The target is a DUF664 domain-containing protein, and the sequence shown may be a single domain of it. Its binding site is a helical surface, where a nonpolar strip lies beside a cluster of arginines, together with a neighboring acidic loop.

Target sequence: MNPDVRRELIPRDEVLYLIGVLDGMKAKLLDAAEQWQLLDDTGRVPSTPAYADLIQHAAGAHTLAHGVVELAADFARSPHSTTRAGRAVLAHLATAATLSSNAPPRFTETAETALFLAGNPITNRYRANSMVLDHATARAYLRRTSESLGAAATELNNHLGLHQLFPTPSRQQSPPSPPPGPGTRRR

Starting design, an 87-residue minibinder: SIRKIRKRLTRNLLRLSGGAQMPGFTPSQFLLLRDEFRYDARQALRDDGVNDDLRAALEAILRADDIPSLLRALRAAVDAAEAIENS

Structure prediction before any mutation:
């Protein structure tokens, strides 16, 4: 019942579940990267950037990164992580966990700098440029995280193709007698 | 829309010009931002309102692999988008 190829198959229902989780996390990361803005419509830092607003970007990034790390940890513990396809998926999840973990400190530093500038309104351009760079970098880490999760989903979608090539055996061949119903149902 | 494209290009231009002035701007940070700007350029190329001048500038963003060339391409794209908005 366990041919060598079948032992390397991740169960179809589990693959579909993981793809759904990955697609949901991708959507949240891309939405955050799009919505969490420092620069206004003219491309400038607002004259009074609010620490309270900017630290929420860091808080949201921590929540997103925690979810990615938990997914990577859960998959690493599964029996599927040691198969060829599973190792490829885990590699992408590990990259995503690292990338996502880089975003919160950049958002935190952005918010901290905004607080400093609020208390010292006549400050050098260096600190304003640092805010712009750190915030843009953090948002970029969110998008790169989504790309790594997308790569994991692509590996899982490719793996679904193996289920079509190696389906659960179906008894189309009639044994010497034509009985109703074949013996084994697995797909 | 061209107006949304111009706003996004303007933000990207300011992000890169600000970053380029920072002594701590690393090659890894540059590559990260470059990939963000390339993503935005690819999305912009899908807009039906893009004319030949804006298309050429957006494609130059996709080809640019250093700070001076990427800055030139971003400035050209902003200018081309503004010209469309003002026509």
């Amino acid at each position: 019942m366990n041919p060598d190829v079948r032992r390397e198959l991740i169960p179809r229902d589990e693959v579909l579940y993981l793809i759904g989780v990955l697609d949901g996390m991708k959507a949240k990361l891309l939405d955050a990267a799009e919505q969490w803005q420092l620069l206004d419509d003219t491309g400038r830092v607002p004259s009074t950037p609010a620490y309270a607003d900017l630290i929420q970007h860091a808080a949201g990034a921590h929540t997103l990164a925690h979810g990615v790390v938990e997914l990577a940890a859960d998959f690493a513990r599964s029996p599927h992580s040691t198969t060829r396809a599973g190792r490829a998926v885990l590699a992408h999840l590990a990259t995503a966990a690292t990338l996502s973990s880089n975003a919160p400190p950049r958002f935190t530093e952005t918010a901290e700098t905004a607080l400093f500038l609020a208390g010292n309104p006549i400050t050098n351009r260096y600190r304003a440029n640092s805010m712009v760079l750190d915030h843009a970098t953090a948002r970029a880490y969110l998008r790169r995280t989504s790309e790594s999760l997308g790569a994991a989903a692509t590996e899982l979608n490719n793996h679904l193709g193996l289920h079509q090539l190696f389906p659960t055996p179906s008894r189309q061949q009639s044994p010497p007698s034509p009985p109703p119903g074949p013996g084994t149902r697995r797909r | 829309s061209i107006r949304k494209i111009r706003k996004r290009l303007t933000r990207n231009l300011l992000r890169l010009s600000g970053g380029a002035q920072m002594p701590g701007f690393t090659p890894s940070q540059f590559l990260l931002l470059r990939d963000e700007f390339r993503y935005d350029a690819r999305q912009a190329l899908r807009d039906d309102g893009v004319n030949d001048d804006l298309r050429a500038a957006l494609e130059a963003i996709l080809r640019a692999d250093d700070i001076p060339s990427l800055l030139r391409a971003l400035r050209a794209a902003v200018d081309a988008a503004e010209a469309i908005e003002n026509s």

All structures and binding changes described here are computational predictions rather than experimental observations.

In the starting design, binder helix 1 faces the target's acidic Glu34 and Asp41, the following loop lies over target Tyr126 to Leu133, and helix 2 covers target Ala136 to Arg144. Each variant is made from and compared with the best design so far, called the reference, which is initially the starting design.

Variant 1 changes binder lysine 7 to glutamate, glutamine 21 to serine and glutamate 36 to lysine. Lys7 and Glu36 form salt bridges with target Asp41 and Arg143, respectively, and Gln21 hydrogen-bonds to target Asn129. Against the reference, the combination likely loses on binding by a wide margin. No reliable bound arrangement emerges. Both charge reversals could turn attraction into repulsion, but the three effects cannot be separated.

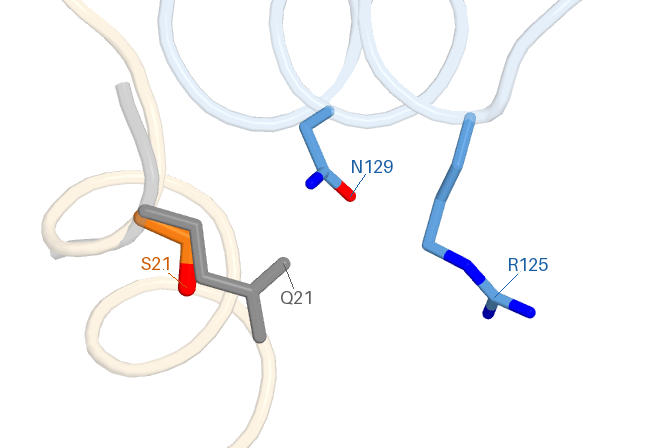
Glutamine 21 to serine is overlaid on the reference pose near target Arg125 and Asn129, with the old side chain gray, the new one orange and target residues blue. The close-ups each come from a single predicted structure, whose polar contacts are dashed; the text counts only contacts that most of the models share.

Variant 2 changes glutamate 36 to alanine in helix 2, where the glutamate rests on target Ala140 and pairs with Arg143. The change is predicted to be strongly unfavorable for binding. The binder's placement becomes uncertain, suggesting that the starting design depends on this salt bridge.

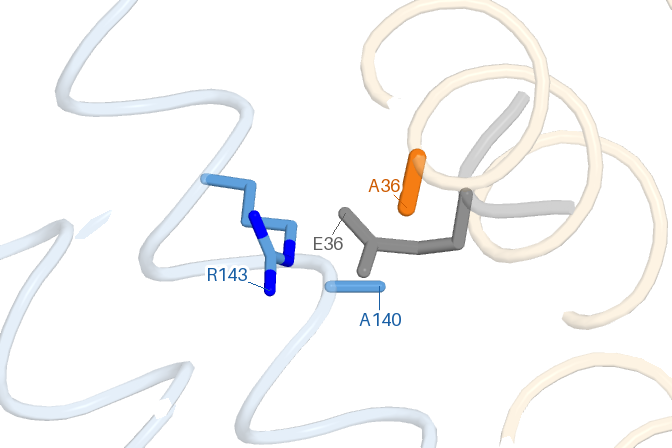
Glutamate 36 to alanine is shown with target Ala140 and Arg143.

Variant 3 changes arginine 15 to aspartate, phenylalanine 25 to tyrosine and tyrosine 39 to alanine. Arg15, in helix 1, hydrogen-bonds to target Gln37, touches Leu39, Val132 and Ala136, and lies near Arg139. Binder Phe25 and Tyr39 contact target Leu133 and Arg143, respectively. The prediction is reduced binding, with no well-defined complex. Aspartate may suit its nonpolar neighbors poorly, although either accompanying change could be responsible.

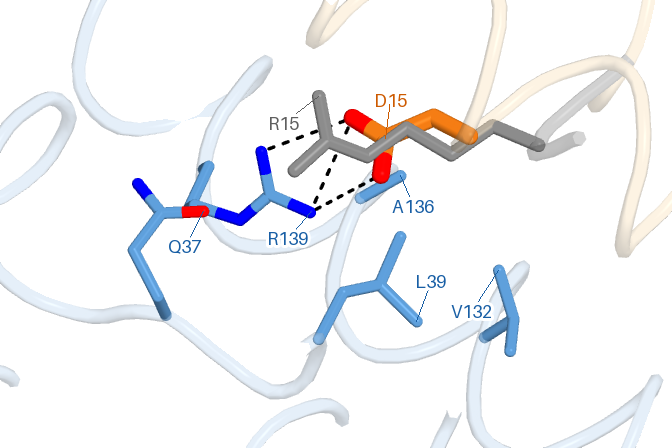
Arginine 15 to aspartate is shown with target Gln37, Leu39, Val132, Ala136 and Arg139.

Variant 4 changes methionine 22 to glutamine in the binder loop, where methionine lies across target Tyr126, Asn129, Ser130 and Leu133. It likely loses heavily to the reference on binding. The binder cannot be placed reliably, perhaps because a polar amide replaces methionine's nonpolar packing poorly despite the similar length.

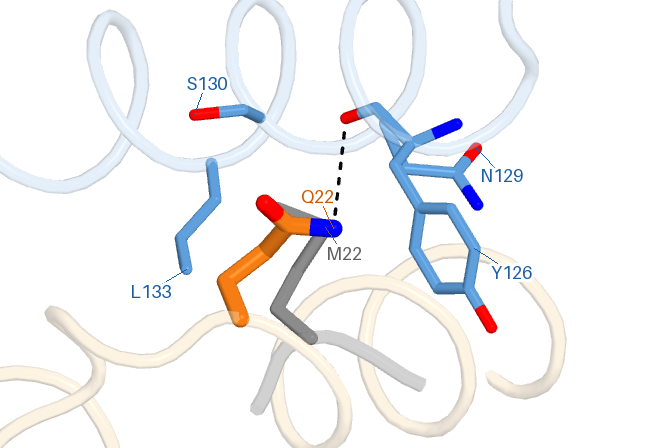
Methionine 22 to glutamine is shown with target Tyr126, Asn129, Ser130 and Leu133.

Variant 5 changes leucine 33 to methionine in helix 2, where leucine sits against target Ala136. This is computed to be highly unfavorable for binding, and no dependable contacts emerge. Since both residues are nonpolar, leucine's branched shape may matter.

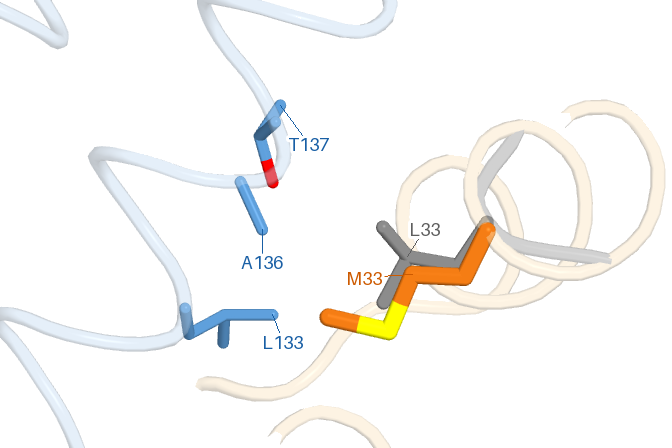
Leucine 33 to methionine is overlaid on the reference pose beside target Leu133, Ala136 and Thr137.

Variant 6 changes leucine 33 to threonine at the same contact with target Ala136. The prediction is much weaker binding, with the complex poorly defined. Threonine is shorter and partly polar, so it probably covers the alanine less well.

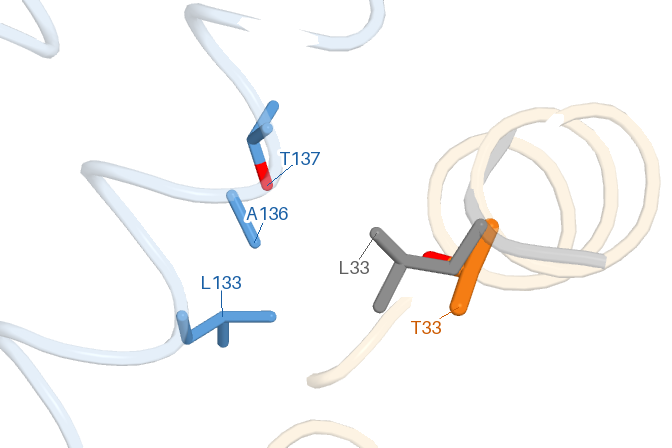
Leucine 33 to threonine is overlaid on the reference pose beside target Leu133, Ala136 and Thr137.

Variant 7 changes proline 23 to phenylalanine, replacing a loop residue that touches target Tyr126. Against the reference, it likely binds far more weakly. Its position on the target is unresolved. Proline restricts the backbone and may hold the loop in a shape that phenylalanine does not maintain.

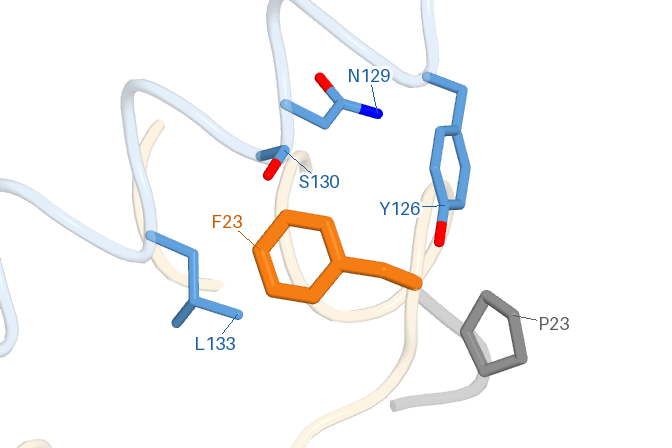
Proline 23 to phenylalanine is overlaid on the reference pose near target Tyr126, Asn129, Ser130 and Leu133.

Variant 8 changes glutamine 21 to valine at the end of helix 1, where glutamine hydrogen-bonds to target Asn129. The change is expected to be very unfavorable for binding. No clear binding geometry results, possibly because valine's side chain cannot make that bond.

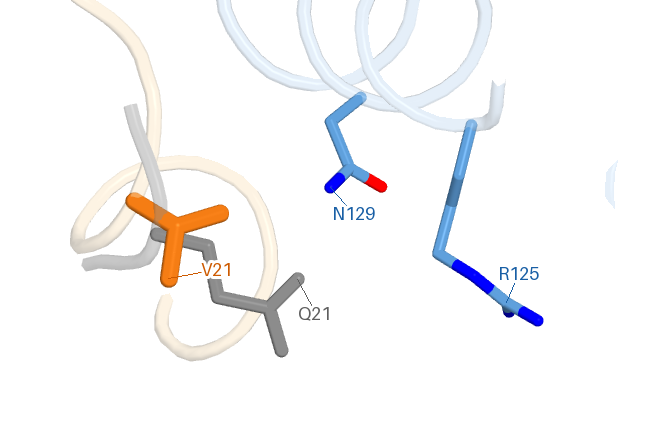
Glutamine 21 to valine is overlaid on the reference pose near target Arg125 and Asn129.

Variant 9 changes leucine 33 to serine opposite target Ala136. Predicted binding falls sharply, and the placement is uncertain. A small hydroxyl side chain would probably leave this nonpolar contact unfilled.

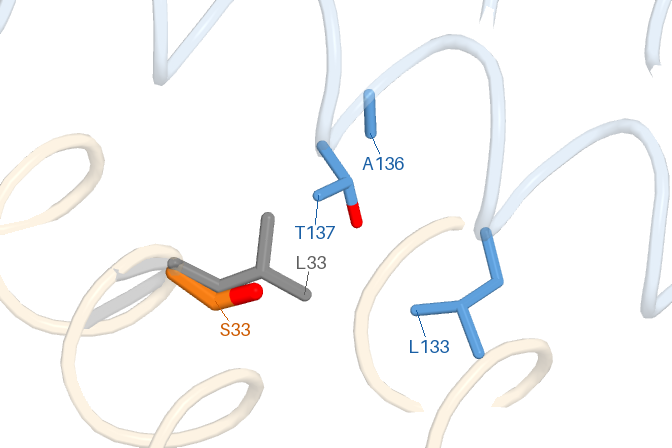
Leucine 33 to serine is overlaid on the reference pose beside target Leu133, Ala136 and Thr137.

Variant 10 changes glutamate 36 to glutamine, replacing the partner of target Arg143. It likely loses badly to the reference on binding and yields no trustworthy complex. Glutamine keeps the size but lacks the charge, which again suggests that the starting design relies on the salt bridge.

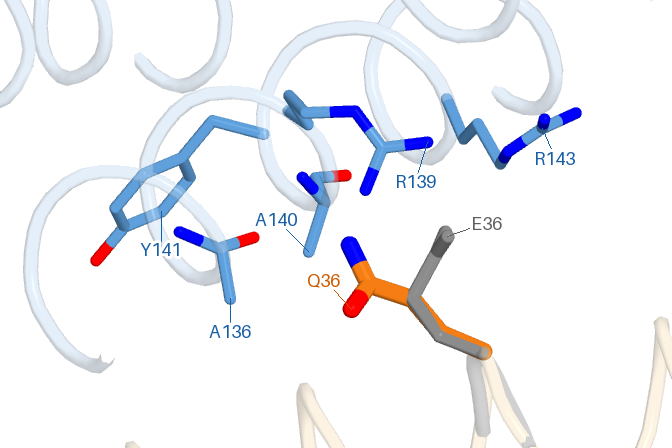
Glutamate 36 to glutamine is overlaid on the reference pose near target Arg139, Ala140 and Arg143.

Variant 11 changes leucine 14 to tryptophan, proline 23 to phenylalanine and leucine 33 to histidine. The original residues touch target Gly43, Tyr126 and Ala136, respectively. The set is modelled as strongly unfavorable for binding, with no settled arrangement. The proline change could suffice, given variant 7, so the other two cannot be judged individually.

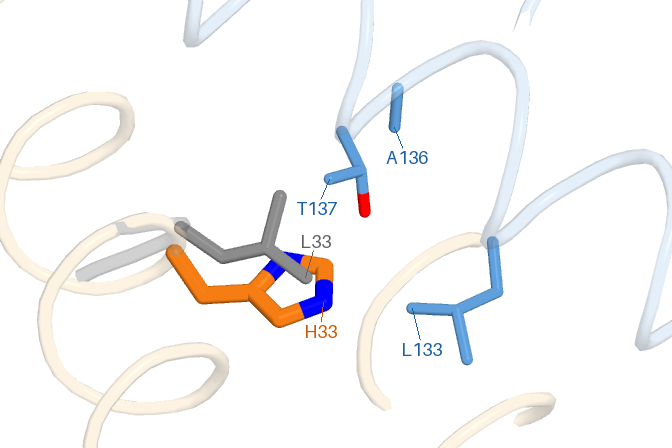
Leucine 33 to histidine is overlaid on the reference pose beside target Leu133, Ala136 and Thr137.

Variant 12 changes arginine 15 to lysine, where arginine bonds to target Gln37 and lies against Leu39, Val132 and Ala136. The prediction is weaker binding, and the new contacts are uncertain. Lysine would keep a positive charge near target Arg139 while possibly giving up the hydrogen bond.

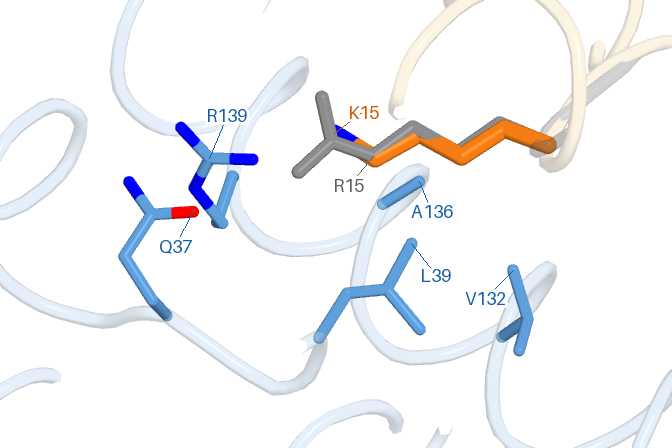
Arginine 15 to lysine is shown with target Gln37, Leu39, Val132, Ala136 and Arg139.

Variant 13 changes leucine 33 to tryptophan at the contact with target Ala136. It likely falls far behind the reference on binding. No reliable placement is found, and the ring may be too bulky. Together with the methionine, threonine and serine results, this suggests a close fit to leucine's size and shape.

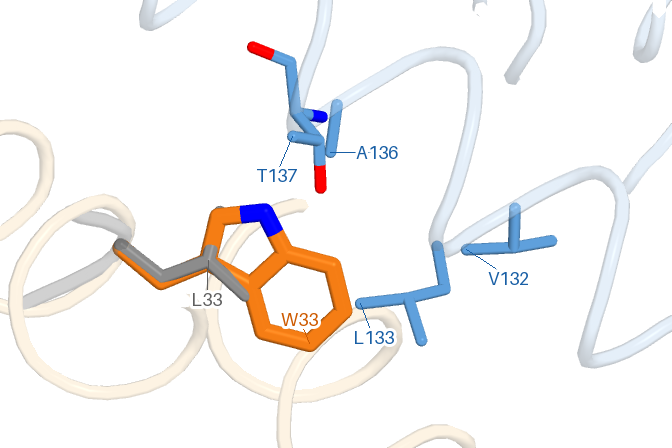
Leucine 33 to tryptophan is overlaid on the reference pose beside target Val132, Leu133, Ala136 and Thr137.

Variant 14 changes arginine 15 to valine, replacing the side chain that spans target Gln37, Leu39, Val132 and Ala136 close to Arg139. The change is predicted to be strongly favorable for binding, and this variant becomes the reference. Val15 keeps the contacts with target Val132 and Ala136, while binder Arg11 now leans on target Gln37. An uncharged side chain probably suits this nonpolar patch and avoids repulsion from Arg139, outweighing the lost hydrogen bond. That reading also fits the lysine and aspartate variants, which both leave a charge here.

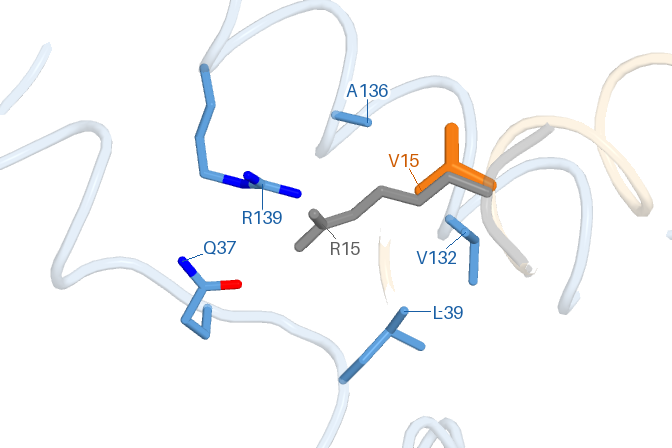
Arginine 15 to valine is shown with target Gln37, Leu39, Val132, Ala136 and Arg139.

Variant 15 changes glutamate 36 to alanine, now alongside Val15. The glutamate still touches target Ala140 and pairs with Arg143. The prediction is greatly enhanced binding, so the reference now carries both changes. Ala36 contacts only target Ala140. Binder Asp35 also loses its salt bridge to target Arg144, and binder Leu32 its contact with target Thr137. These losses do not explain the gain. Since the same change has the opposite effect in variant 2, Val15 may allow a fit in which a small, helix-favoring residue is worth more than the charge pair.

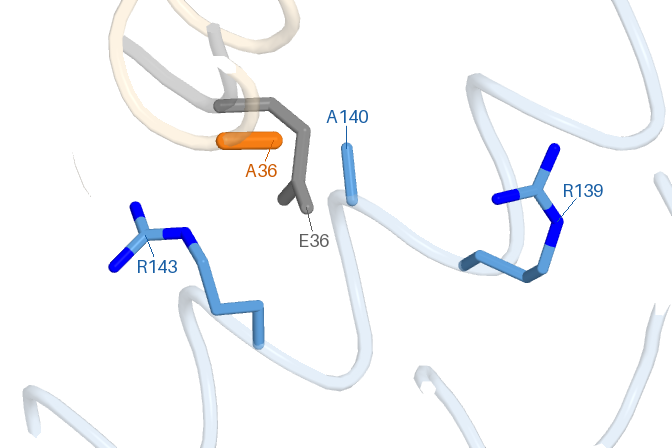
Glutamate 36 to alanine is shown with target Arg139, Ala140 and Arg143.

Variant 16 changes lysine 7 to histidine, arginine 8 to lysine and glycine 18 to isoleucine, all in helix 1. Lys7 and Arg8 pair with target Asp41 and Glu34, respectively, while Gly18 only grazes target Asn129. Against the reference, the combination likely wins on binding, and all three changes are carried forward. His7 touches Asp41 without a salt bridge, Lys8 keeps the pairing with Glu34, and Ile18 rests on target Asn129 and Val132. Binder Arg11 gains a salt bridge to Asp41 and binder Leu14 reaches target Leu39, whereas Val15 and Met22 lose target Val132 and Leu133, respectively. Filling the space at position 18 is a plausible benefit, but no variant isolates it.

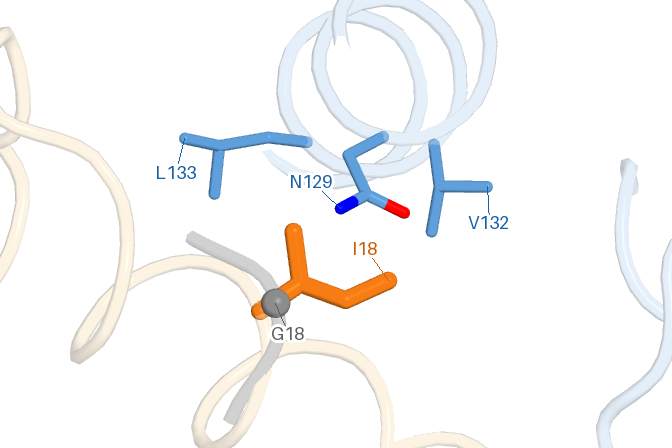
Glycine 18 to isoleucine is shown with target Asn129, Val132 and Leu133.

Variant 17 changes leucine 14 to tyrosine in helix 1, where leucine meets target Leu39 and Gly43. The change is computed to be roughly neutral for binding and is not kept. Tyr14 retains both contacts and reaches target Val132, but binder Ile18 loses its contact with that residue, so the larger ring may merely redistribute the packing.

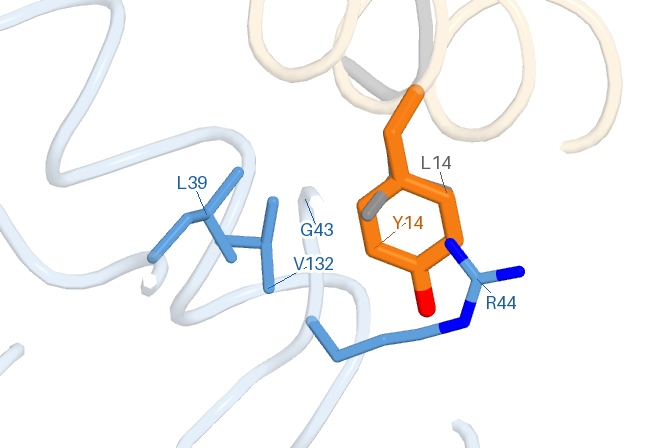
Leucine 14 to tyrosine is shown with target Leu39, Gly43, Arg44 and Val132.

Variant 18 changes lysine 8 to tyrosine, replacing the salt-bridge partner of target Glu34. Predicted binding is about the same, and the reference keeps Lys8. Tyr8 makes no persistent target contact, suggesting that the salt bridge contributes little. Binder Asp40 also no longer lies near the like-charged Glu34, which could offset the loss.

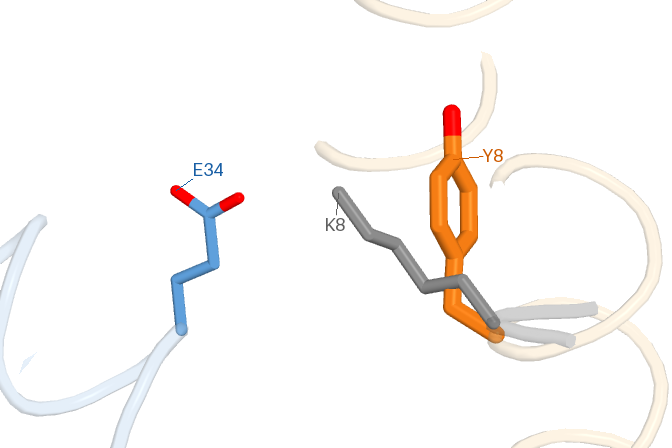
Lysine 8 to tyrosine is shown with target Glu34.

The best design overall is variant 16, which is predicted to bind far better than the start and has a confidently modelled interface. It carries His7, Lys8, Val15, Ile18 and Ala36.

Final sequence: SIRKIRHKLTRNLLVLSIGAQMPGFTPSQFLLLRDAFRYDARQALRDDGVNDDLRAALEAILRADDIPSLLRALRAAVDAAEAIENS

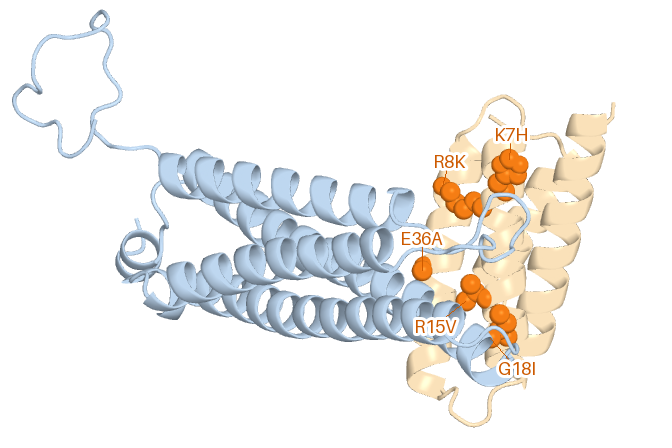
The final complex is shown with the target pale blue, the binder pale orange and side chains that differ from the start as orange spheres.

The predictions favor a binder that covers the target's strip of Val132, Leu133, Ala136 and Ala140 with well-fitted nonpolar side chains. The clearest preferences are valine at binder position 15 and, once that is present, alanine at 36. In the starting background they also favor leucine at 33 and methionine and proline at loop positions 22 and 23. Isoleucine at 18 is supported only as part of a group, while binder Phe25, Leu32 and Tyr39 extend the modelled packing. At the edge, binder Arg11 pairs with target Asp41, position 14 accepts leucine or tyrosine, and the charge at 8 appears dispensable. The predictions disfavor a charged residue at 15, a polar amide at 22, and smaller, bulkier or more flexible replacements at 33. They also disfavor removing Gln21 or Glu36 while Arg15 remains, so a polar contact is best judged in the design that surrounds it.